The starting design is a 63-residue minibinder that lays its second and third helices against the Rho-binding antiterminator. Every effect on binding described here, like every structure, is computed rather than measured.

Target sequence: MSNPTTYTPIACAAYDYLEIAAMHREPVQLVLHDGTRLQAVACDVRVREQIEYFVVECAGAVQEIRLDQLVSIESLAQPPRFALIQIS

Starting design: NEKKIKEKIFFKLIYEAYNLLSKAKSEEEKFIIIRAYREILRKNYDLELIRKYFRILKKIFLP

Here is the predicted structure of the unmutated complex.
Amino acid sequence: MSNPTTYTPIACAAYDYLEIAAMHREPVQLVLHDGTRLQAVACDVRVREQIEYFVVECAGAVQEIRLDQLVSIESLAQPPRFALIQIS
Amino acid sequence: NEKKIKEKIFFKLIYEAYNLLSKAKSEEEKFIIIRAYREILRKNYDLELIRKYFRILKKIFLP
């Protein structure tokens, strides 16, 4: 059980897609649990204090998104490396 | 003693994953192996340590 700020690791299968996206700097659409939809370039997956973050570049700015905030990722590349993937 | 045993188990599991990856015939099989071992390890080991070694494995076997 977790409180609102407690990080819950995502499924490892989903984690692999985030690593693949970052490795190739894939252009992606992200949906977050708060309803946010974001188009960005995948940059990295980072870990700090046992929390995992997806690093993306959006509109020239880098931001970090906790992996457990992600609902889904979809490749926007042509051809896409993956279709719509559910994250958490 | 408990920390030393835990560390030995970590590297034993990394070594096992390496050996299975070296024998894998497809990218799909390699991802299955990686997911299985990461799932086992994340229950008891530091996520940064897991990320470090699994990135090494991926660089070798999924360039």

The binder's second helix runs along the target helix carrying Cys12, Tyr15 and Ile20. Its third helix reaches the target strand containing Asp44, Val45 and Val47. Each mutant is built from and compared with the reference, the best design so far.

What would you expect Phe31→Arg and Leu62→Met to do to binding? Phe31, in the binder's second helix, rests on target Ile20, while the binder's loop residue Leu62 has no lasting contact. The replacements are predicted to strengthen binding, and both enter the reference. Arg31 only grazes target Asp16 and Met62 finds no steady partner, so the contacts leave the gain unexplained.

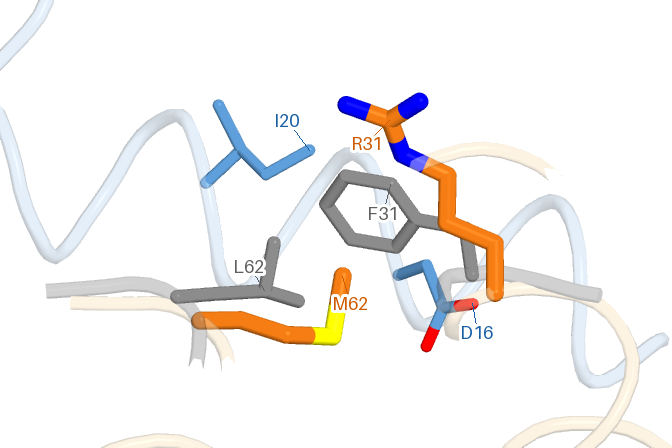
Phe31→Arg and Leu62→Met, with old side chains gray, new ones orange, and target Asp16 and Ile20 blue. Only one of the repeated predictions is pictured each time, with dashes for its possible hydrogen bonds; the text goes by what most predictions agree on, which may be fewer bonds.

Could Arg31→Leu and Arg55→Lys weaken the predicted interaction? Binder Arg31 brushes target Asp16, and Arg55, in the third helix, forms salt bridges with target Glu19 and Asp44 and hydrogen-bonds to the Val45 backbone. Yes, the predicted loss is large, with no reliable placement of the binder. Lysine keeps the charge but may not span those partners as well as arginine's broad tip.

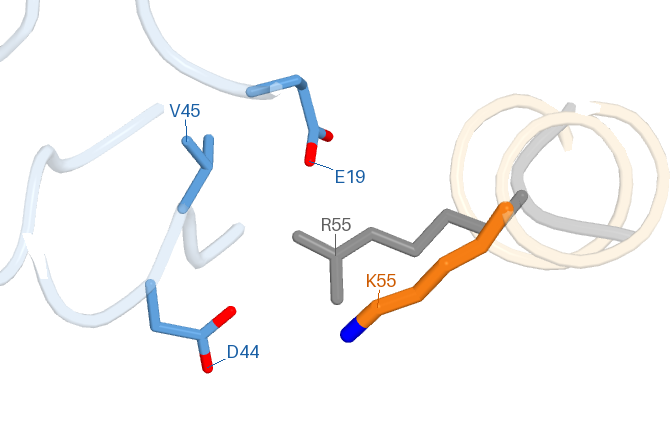
Arg55→Lys beside target Glu19, Asp44 and Val45.

Is the design predicted to bind better with Leu47→Phe and Glu48→Phe? Both original residues open the third helix and touch target Val47, and Leu47 also meets target Gln50 and Glu52. No, it is predicted to bind far worse, and its position becomes uncertain. Adjacent aromatic rings may be too bulky here.

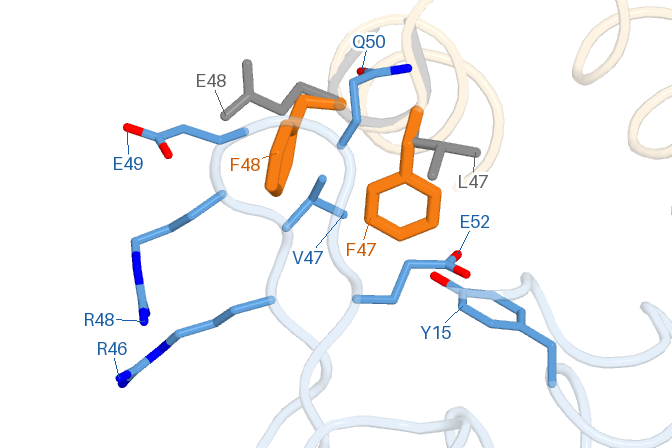
Leu47→Phe and Glu48→Phe overlaid on the reference pose, near target Val47, Gln50 and Glu52.

Is the mutant with Asp46→Ile and Arg55→Val predicted to be the better binder? The binder's loop residue Asp46 leans on target Gln50, and Arg55 bridges target Glu19 and Asp44. No, it is predicted to be much worse, with no convincing complex. Valine is too short and nonpolar to keep those bridges, though the loop replacement may also contribute.

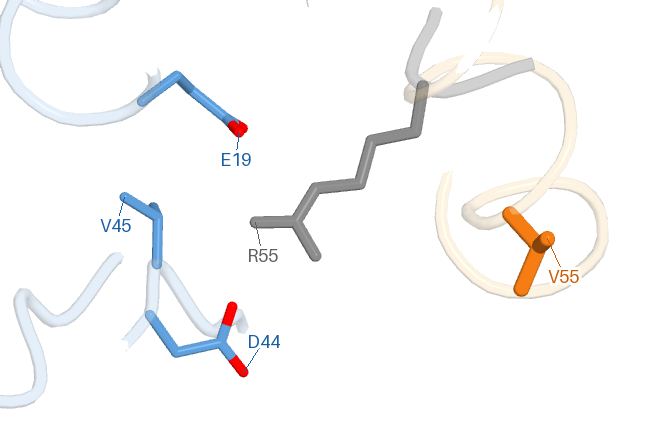
Arg55→Val overlaid on the reference pose, with target Glu19, Asp44 and Val45.

Do Arg42→Lys and Arg55→Lys improve modelled recognition of the target? Arg42, in the second helix, hydrogen-bonds to the target's Ile10 backbone and lies against Cys12, while Arg55 pairs with target Glu19 and Asp44. No, predicted recognition falls sharply, and no dependable pose emerges. Both charges survive, which suggests that arginine's reach and shape matter at one site or both.

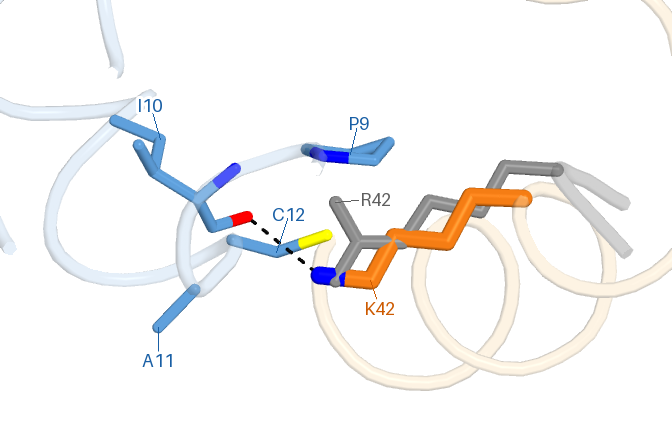
Arg42→Lys beside target Pro9, Ile10, Ala11 and Cys12.

What, if anything, would you expect Arg38→Trp and Arg42→Ile to do to binding? In the second helix, Arg38 touches target Cys12 and Tyr15 and forms a salt bridge with Glu52, while Arg42 holds the target's Ile10 backbone. The replacements are expected to weaken binding greatly. The binder has no clear placement, perhaps because neither hydrophobic replacement can reproduce those polar links.

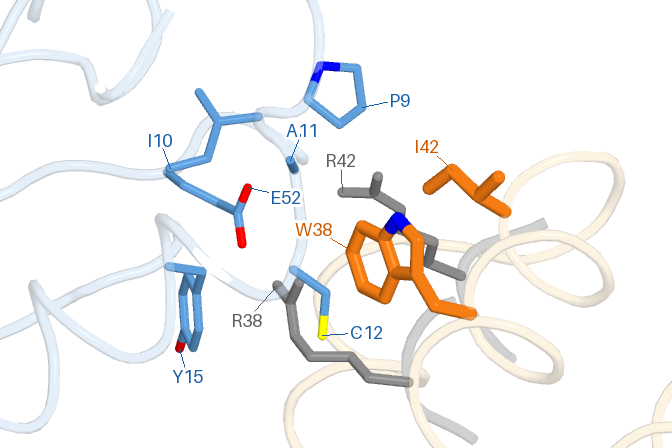
Arg38→Trp and Arg42→Ile with target Ile10, Cys12, Tyr15 and Glu52.

Could Arg42→Ile and Arg51→Ile loosen the computed interaction? Binder Arg42 bonds to target Ile10, and Arg51, in the third helix, pairs with target Asp44, bonds to the Val45 backbone and rests on Val47. Yes, modelled binding is far weaker, and the pose is unreliable. Isoleucine side chains cannot donate hydrogen bonds, so each helix probably loses an anchor.

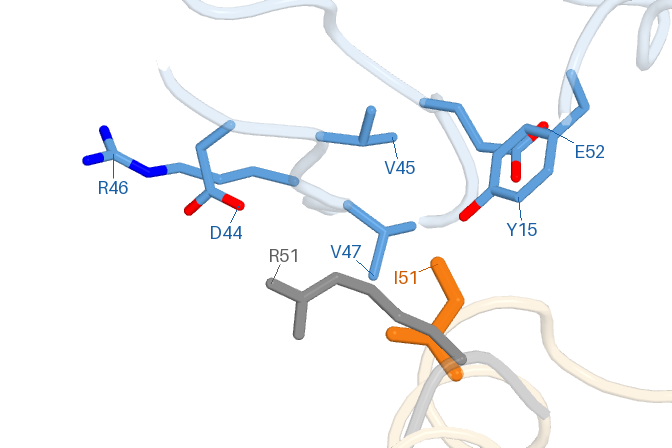
Arg51→Ile near target Asp44, Val45 and Val47.

Does predicted binding improve with Arg38→Phe and Glu48→Tyr? Binder Arg38 meets target Cys12, Tyr15 and Glu52, and binder Glu48 touches target Val47. No, computed binding is much worse, without a trustworthy arrangement. Losing the salt bridge to Glu52, or crowding the surface with rings, could be responsible.

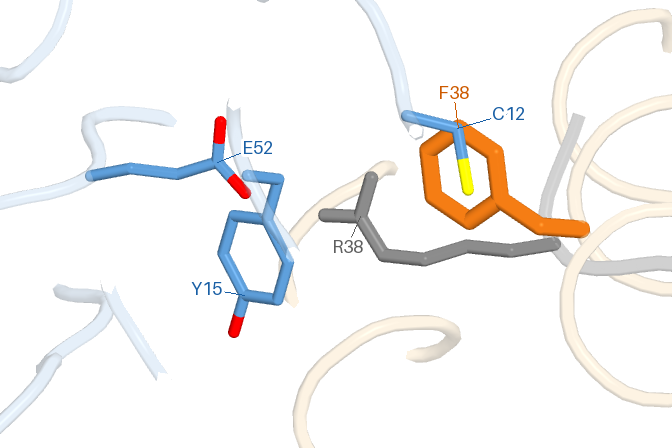
Arg38→Phe with target Cys12, Tyr15 and Glu52.

Are Glu48→Met and Arg55→Pro predicted to make a better binder? The old glutamate touches target Val47, and the arginine engages target Glu19, Asp44 and Val45. No, the prediction is far worse, and the binder's position is unresolved. Proline cannot supply those salt bridges and may also distort the third helix.

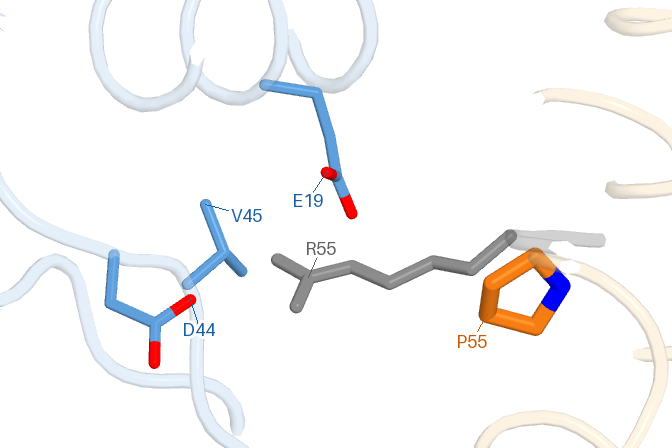
Arg55→Pro overlaid on the reference pose, with target Glu19, Asp44 and Val45.

Are Glu39→Leu and Arg51→Gln expected to confer better recognition? Glu39, in the second helix, only skims target Cys12, whereas Arg51 contacts target Asp44, Val45 and Val47. No, modelled recognition is much poorer, with no credible complex. Glutamine can hydrogen-bond but is shorter and uncharged, which plausibly suits the site beside Asp44 less well.

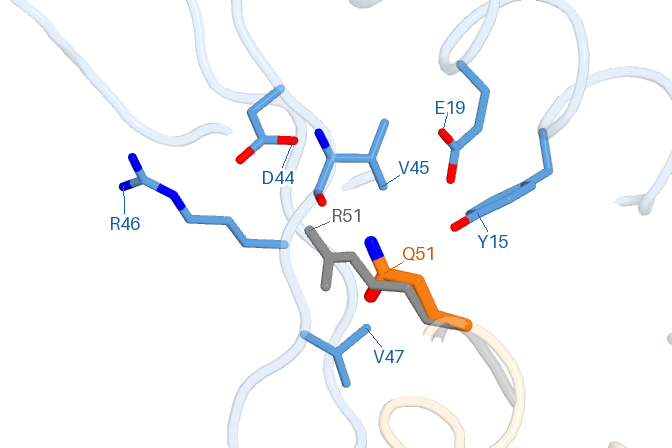
Arg51→Gln overlaid on the reference pose, near target Asp44, Val45 and Val47.

How would you expect Arg35→Ser and Lys58→Phe to affect binding? Arg35 in the second helix and Lys58 in the third both form salt bridges with target Asp16, and Arg35 also touches target Ala13. The replacements are predicted to strengthen binding greatly, and this mutant becomes the reference.

Ser35 fits against target Cys12 and Ala13 and hydrogen-bonds to Asp16, while Phe58 covers target Asp16, Glu19, Ile20 and Met23. Binder Arg38 switches from target Glu52 to Asp16, and binder Arg31 gains a hydrogen bond to target Tyr17. A small residue may let the helices nestle together while the ring buries nonpolar surface, but neither replacement can be credited alone.

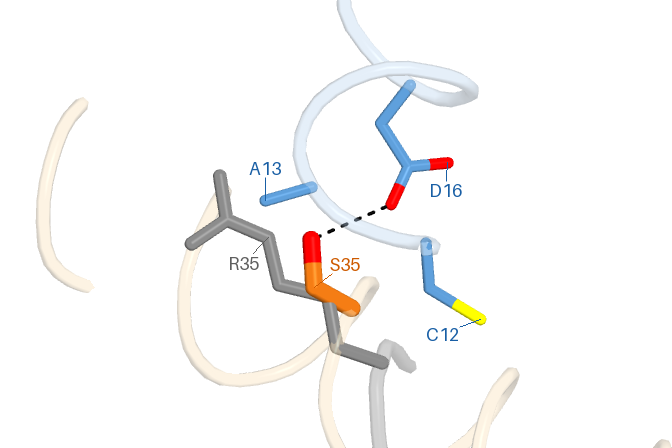
Arg35→Ser beside target Cys12, Ala13 and Asp16.

Could Arg55→Lys and Met62→Phe weaken the modelled interaction? Binder Arg55 still holds target Glu19, Asp44 and Val45, and Met62 now grazes target Ile20, Met23 and His24. Yes, predicted binding is weaker. Lys55 keeps the arginine's polar links and Phe62 settles on target Ile20 and Met23, so the contacts offer no clear explanation.

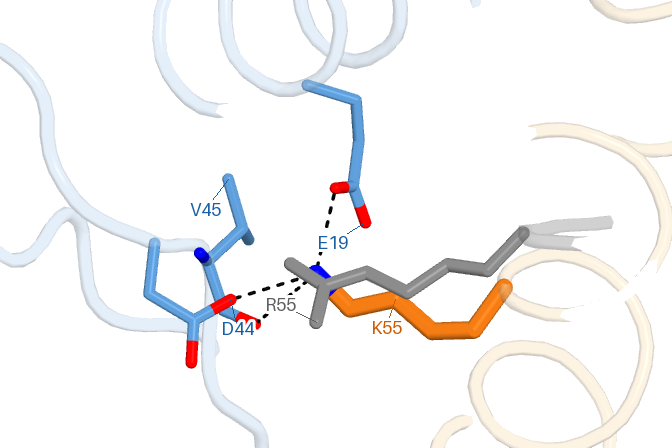
Arg55→Lys with target Glu19, Asp44 and Val45.

Is the design expected to bind better with Leu47→Lys and Met62→Phe? Binder Leu47 lies against target Gln50 and Glu52, and Met62 lightly touches the target helix. No, predicted binding is about the same, and the reference stands. Lys47 reaches target Val47 and bonds to the Gln50 backbone, while Phe62 meets target Ile20 and His24. The loss of a hydrogen bond from binder Ser35 to target Asp16 may offset these gains.

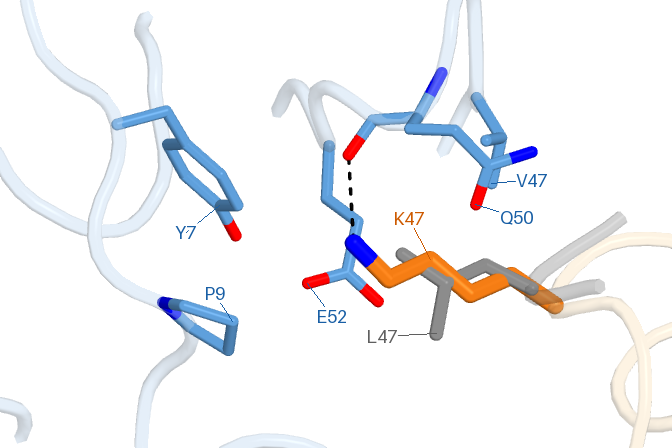
Leu47→Lys near target Val47, Gln50 and Glu52.

Is the mutant with Ile34→Val and Arg42→Met predicted to bind better? Ile34, in the second helix, brushes target Asp16, and Arg42 bonds to the target's Ile10 backbone. No, it is predicted to bind worse. Val34 stays marginal, and Met42 touches target Pro9 instead. The missing hydrogen bond is a likely cause, although binder Arg55 also loses its bridge to target Glu19.

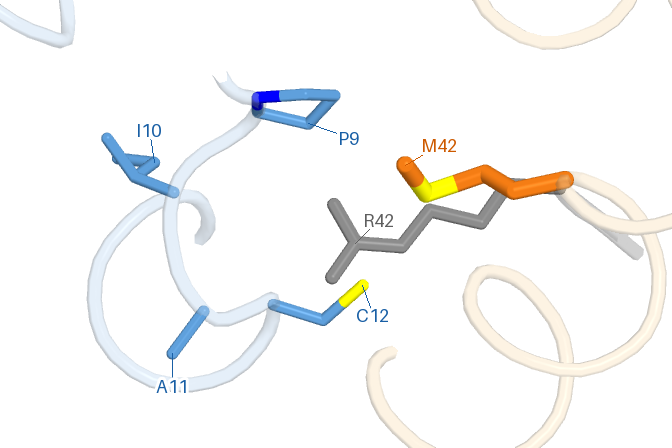
Arg42→Met beside target Pro9, Ile10, Ala11 and Cys12.

Does predicted recognition improve with Arg38→Trp and Arg55→His? Binder Arg38 now pairs with target Asp16, and Arg55 with target Glu19 and Asp44. No, computed recognition drops steeply, leaving no reliable pose. Tryptophan is neutral and histidine mostly so, which probably leaves these acids poorly matched.

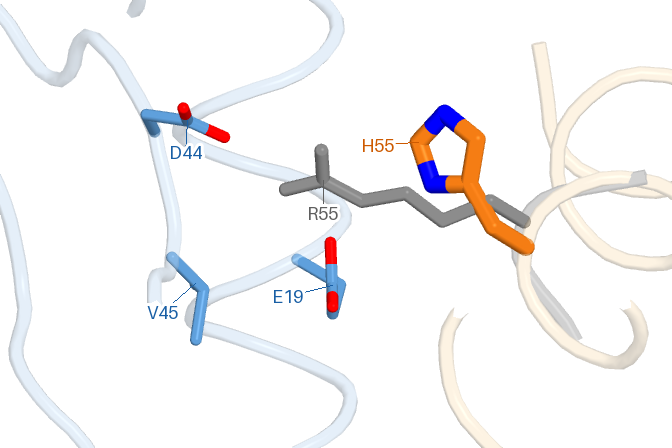
Arg55→His overlaid on the reference pose, with target Glu19, Asp44 and Val45.

What would you expect from Glu39→Pro and Leu47→Pro? Binder Glu39 rests on target Cys12, and Leu47 touches target Gln50 and Glu52, bonding to Gln50 through its own backbone. Binding is predicted to weaken greatly. Pro39 still meets Cys12, but Pro47 has no stable contact, and binder Ser35 loses its bonds to target Asp16. Proline lacks a backbone amide hydrogen and may disturb both helices.

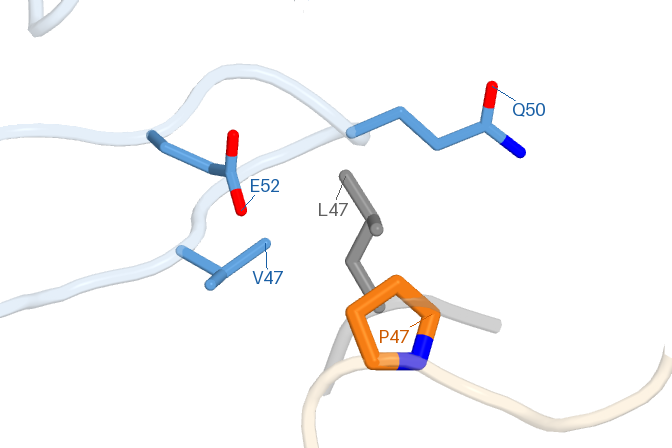
Leu47→Pro with target Val47, Gln50 and Glu52.

Could Leu47→Pro and Phe58→Tyr weaken computed binding? The leucine bonds through its backbone to target Gln50, and the phenylalanine covers target Asp16, Glu19, Ile20 and Met23. Yes, the predicted weakening is large. Tyr58 keeps that packing and adds hydrogen bonds to Asp16, while Pro47 touches only target Val47. The lost Gln50 link seems the likelier cause, though burying a hydroxyl could also carry a cost.

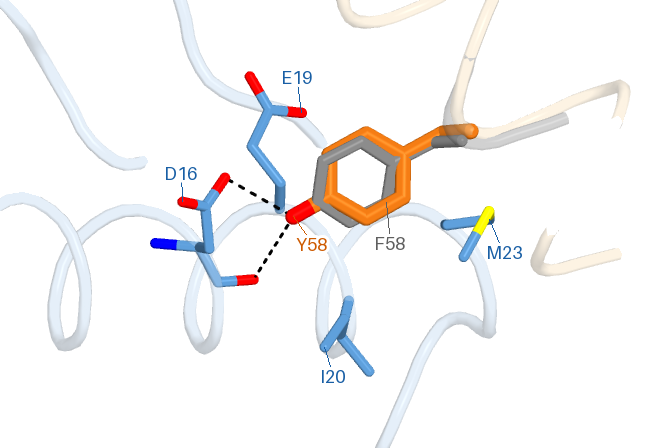
Phe58→Tyr against target Asp16, Glu19, Ile20 and Met23.

Is predicted binding better with Glu39→Tyr and Arg51→Glu? Binder Glu39 touches target Cys12, and Arg51 links to target Asp44 and the Val45 backbone. No, modelled binding is far worse, with no well-defined complex. Reversing the charge probably sets up repulsion with Asp44, and the tyrosine may add crowding.

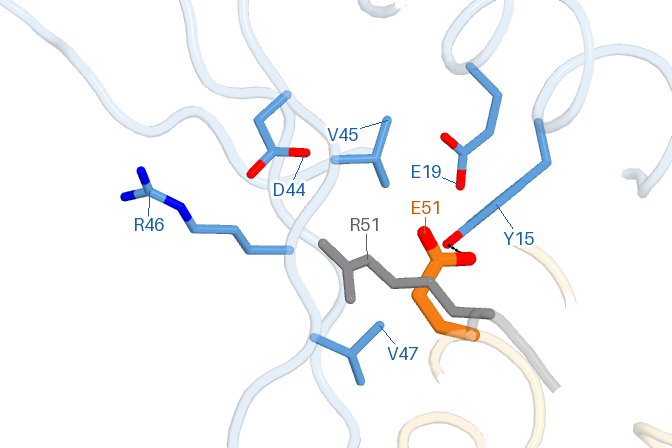
Arg51→Glu near target Glu19, Asp44 and Val45.

Are Ile34→Ala and Leu47→Lys predicted to give the better binder? The isoleucine skims target Asp16, and the leucine sits against target Gln50 and Glu52. Yes, the prediction is better, and both are kept. Lys47 lies along target Val47 and Glu52 and bonds to the Gln50 backbone, while Ala34 remains peripheral. Binder Met62 settles onto target Ile20 and His24, although binder Ser35 loses a bond to Asp16 and binder Arg51 its bridge to Asp44. Lysine may suit the nearby acid and alanine may ease the fit, but their contributions cannot be separated.

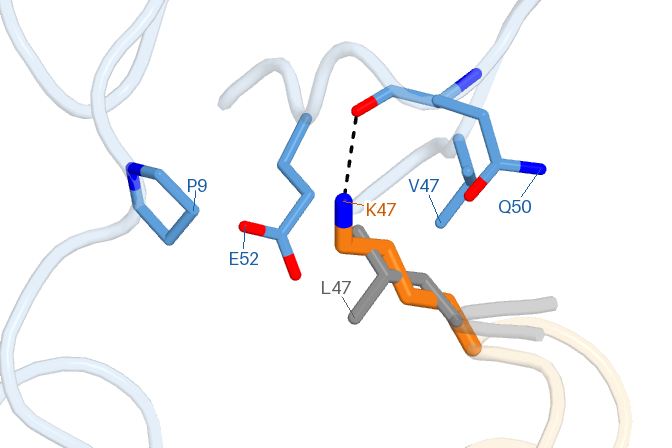
Leu47→Lys with target Pro9, Val47, Gln50 and Glu52.

This last mutant is the best design overall, with a confidently modelled interface and far better predicted binding than the start. It carries Phe31→Arg, Ile34→Ala, Arg35→Ser, Leu47→Lys, Lys58→Phe and Leu62→Met.

Final design: NEKKIKEKIFFKLIYEAYNLLSKAKSEEEKRIIASAYREILRKNYDKELIRKYFRILFKIFMP

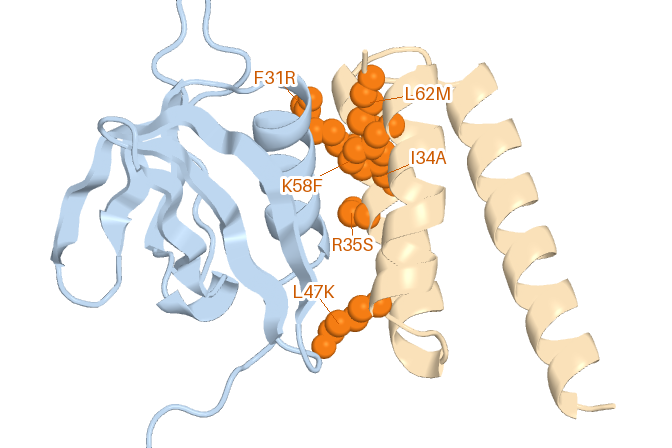
The final complex, with the target pale blue, the binder pale orange and the changed side chains as orange spheres.

The predictions favor a binder that meets this target's acids and exposed backbone with arginines. Binder Arg38 pairs with target Asp16, Arg42 and Arg51 bond to the target backbone at Ile10 and Val45 respectively, and Arg55 bridges target Glu19 and Asp44. Every mutant that replaces one of these fares worse, even with lysine, although replacements always come in pairs and individual roles remain inferences.

Around these anchors, the predictions favor a small polar residue at binder position 35, facing target Cys12 and Ala13, together with phenylalanine at 58 over target Ile20. At the edges, they support arginine at 31 beside target Tyr17, methionine at 62, and lysine at 47 combined with alanine at 34. They argue against proline in the contacting helices, paired aromatic rings at 47 and 48, and removing or reversing the charge of the anchoring arginines.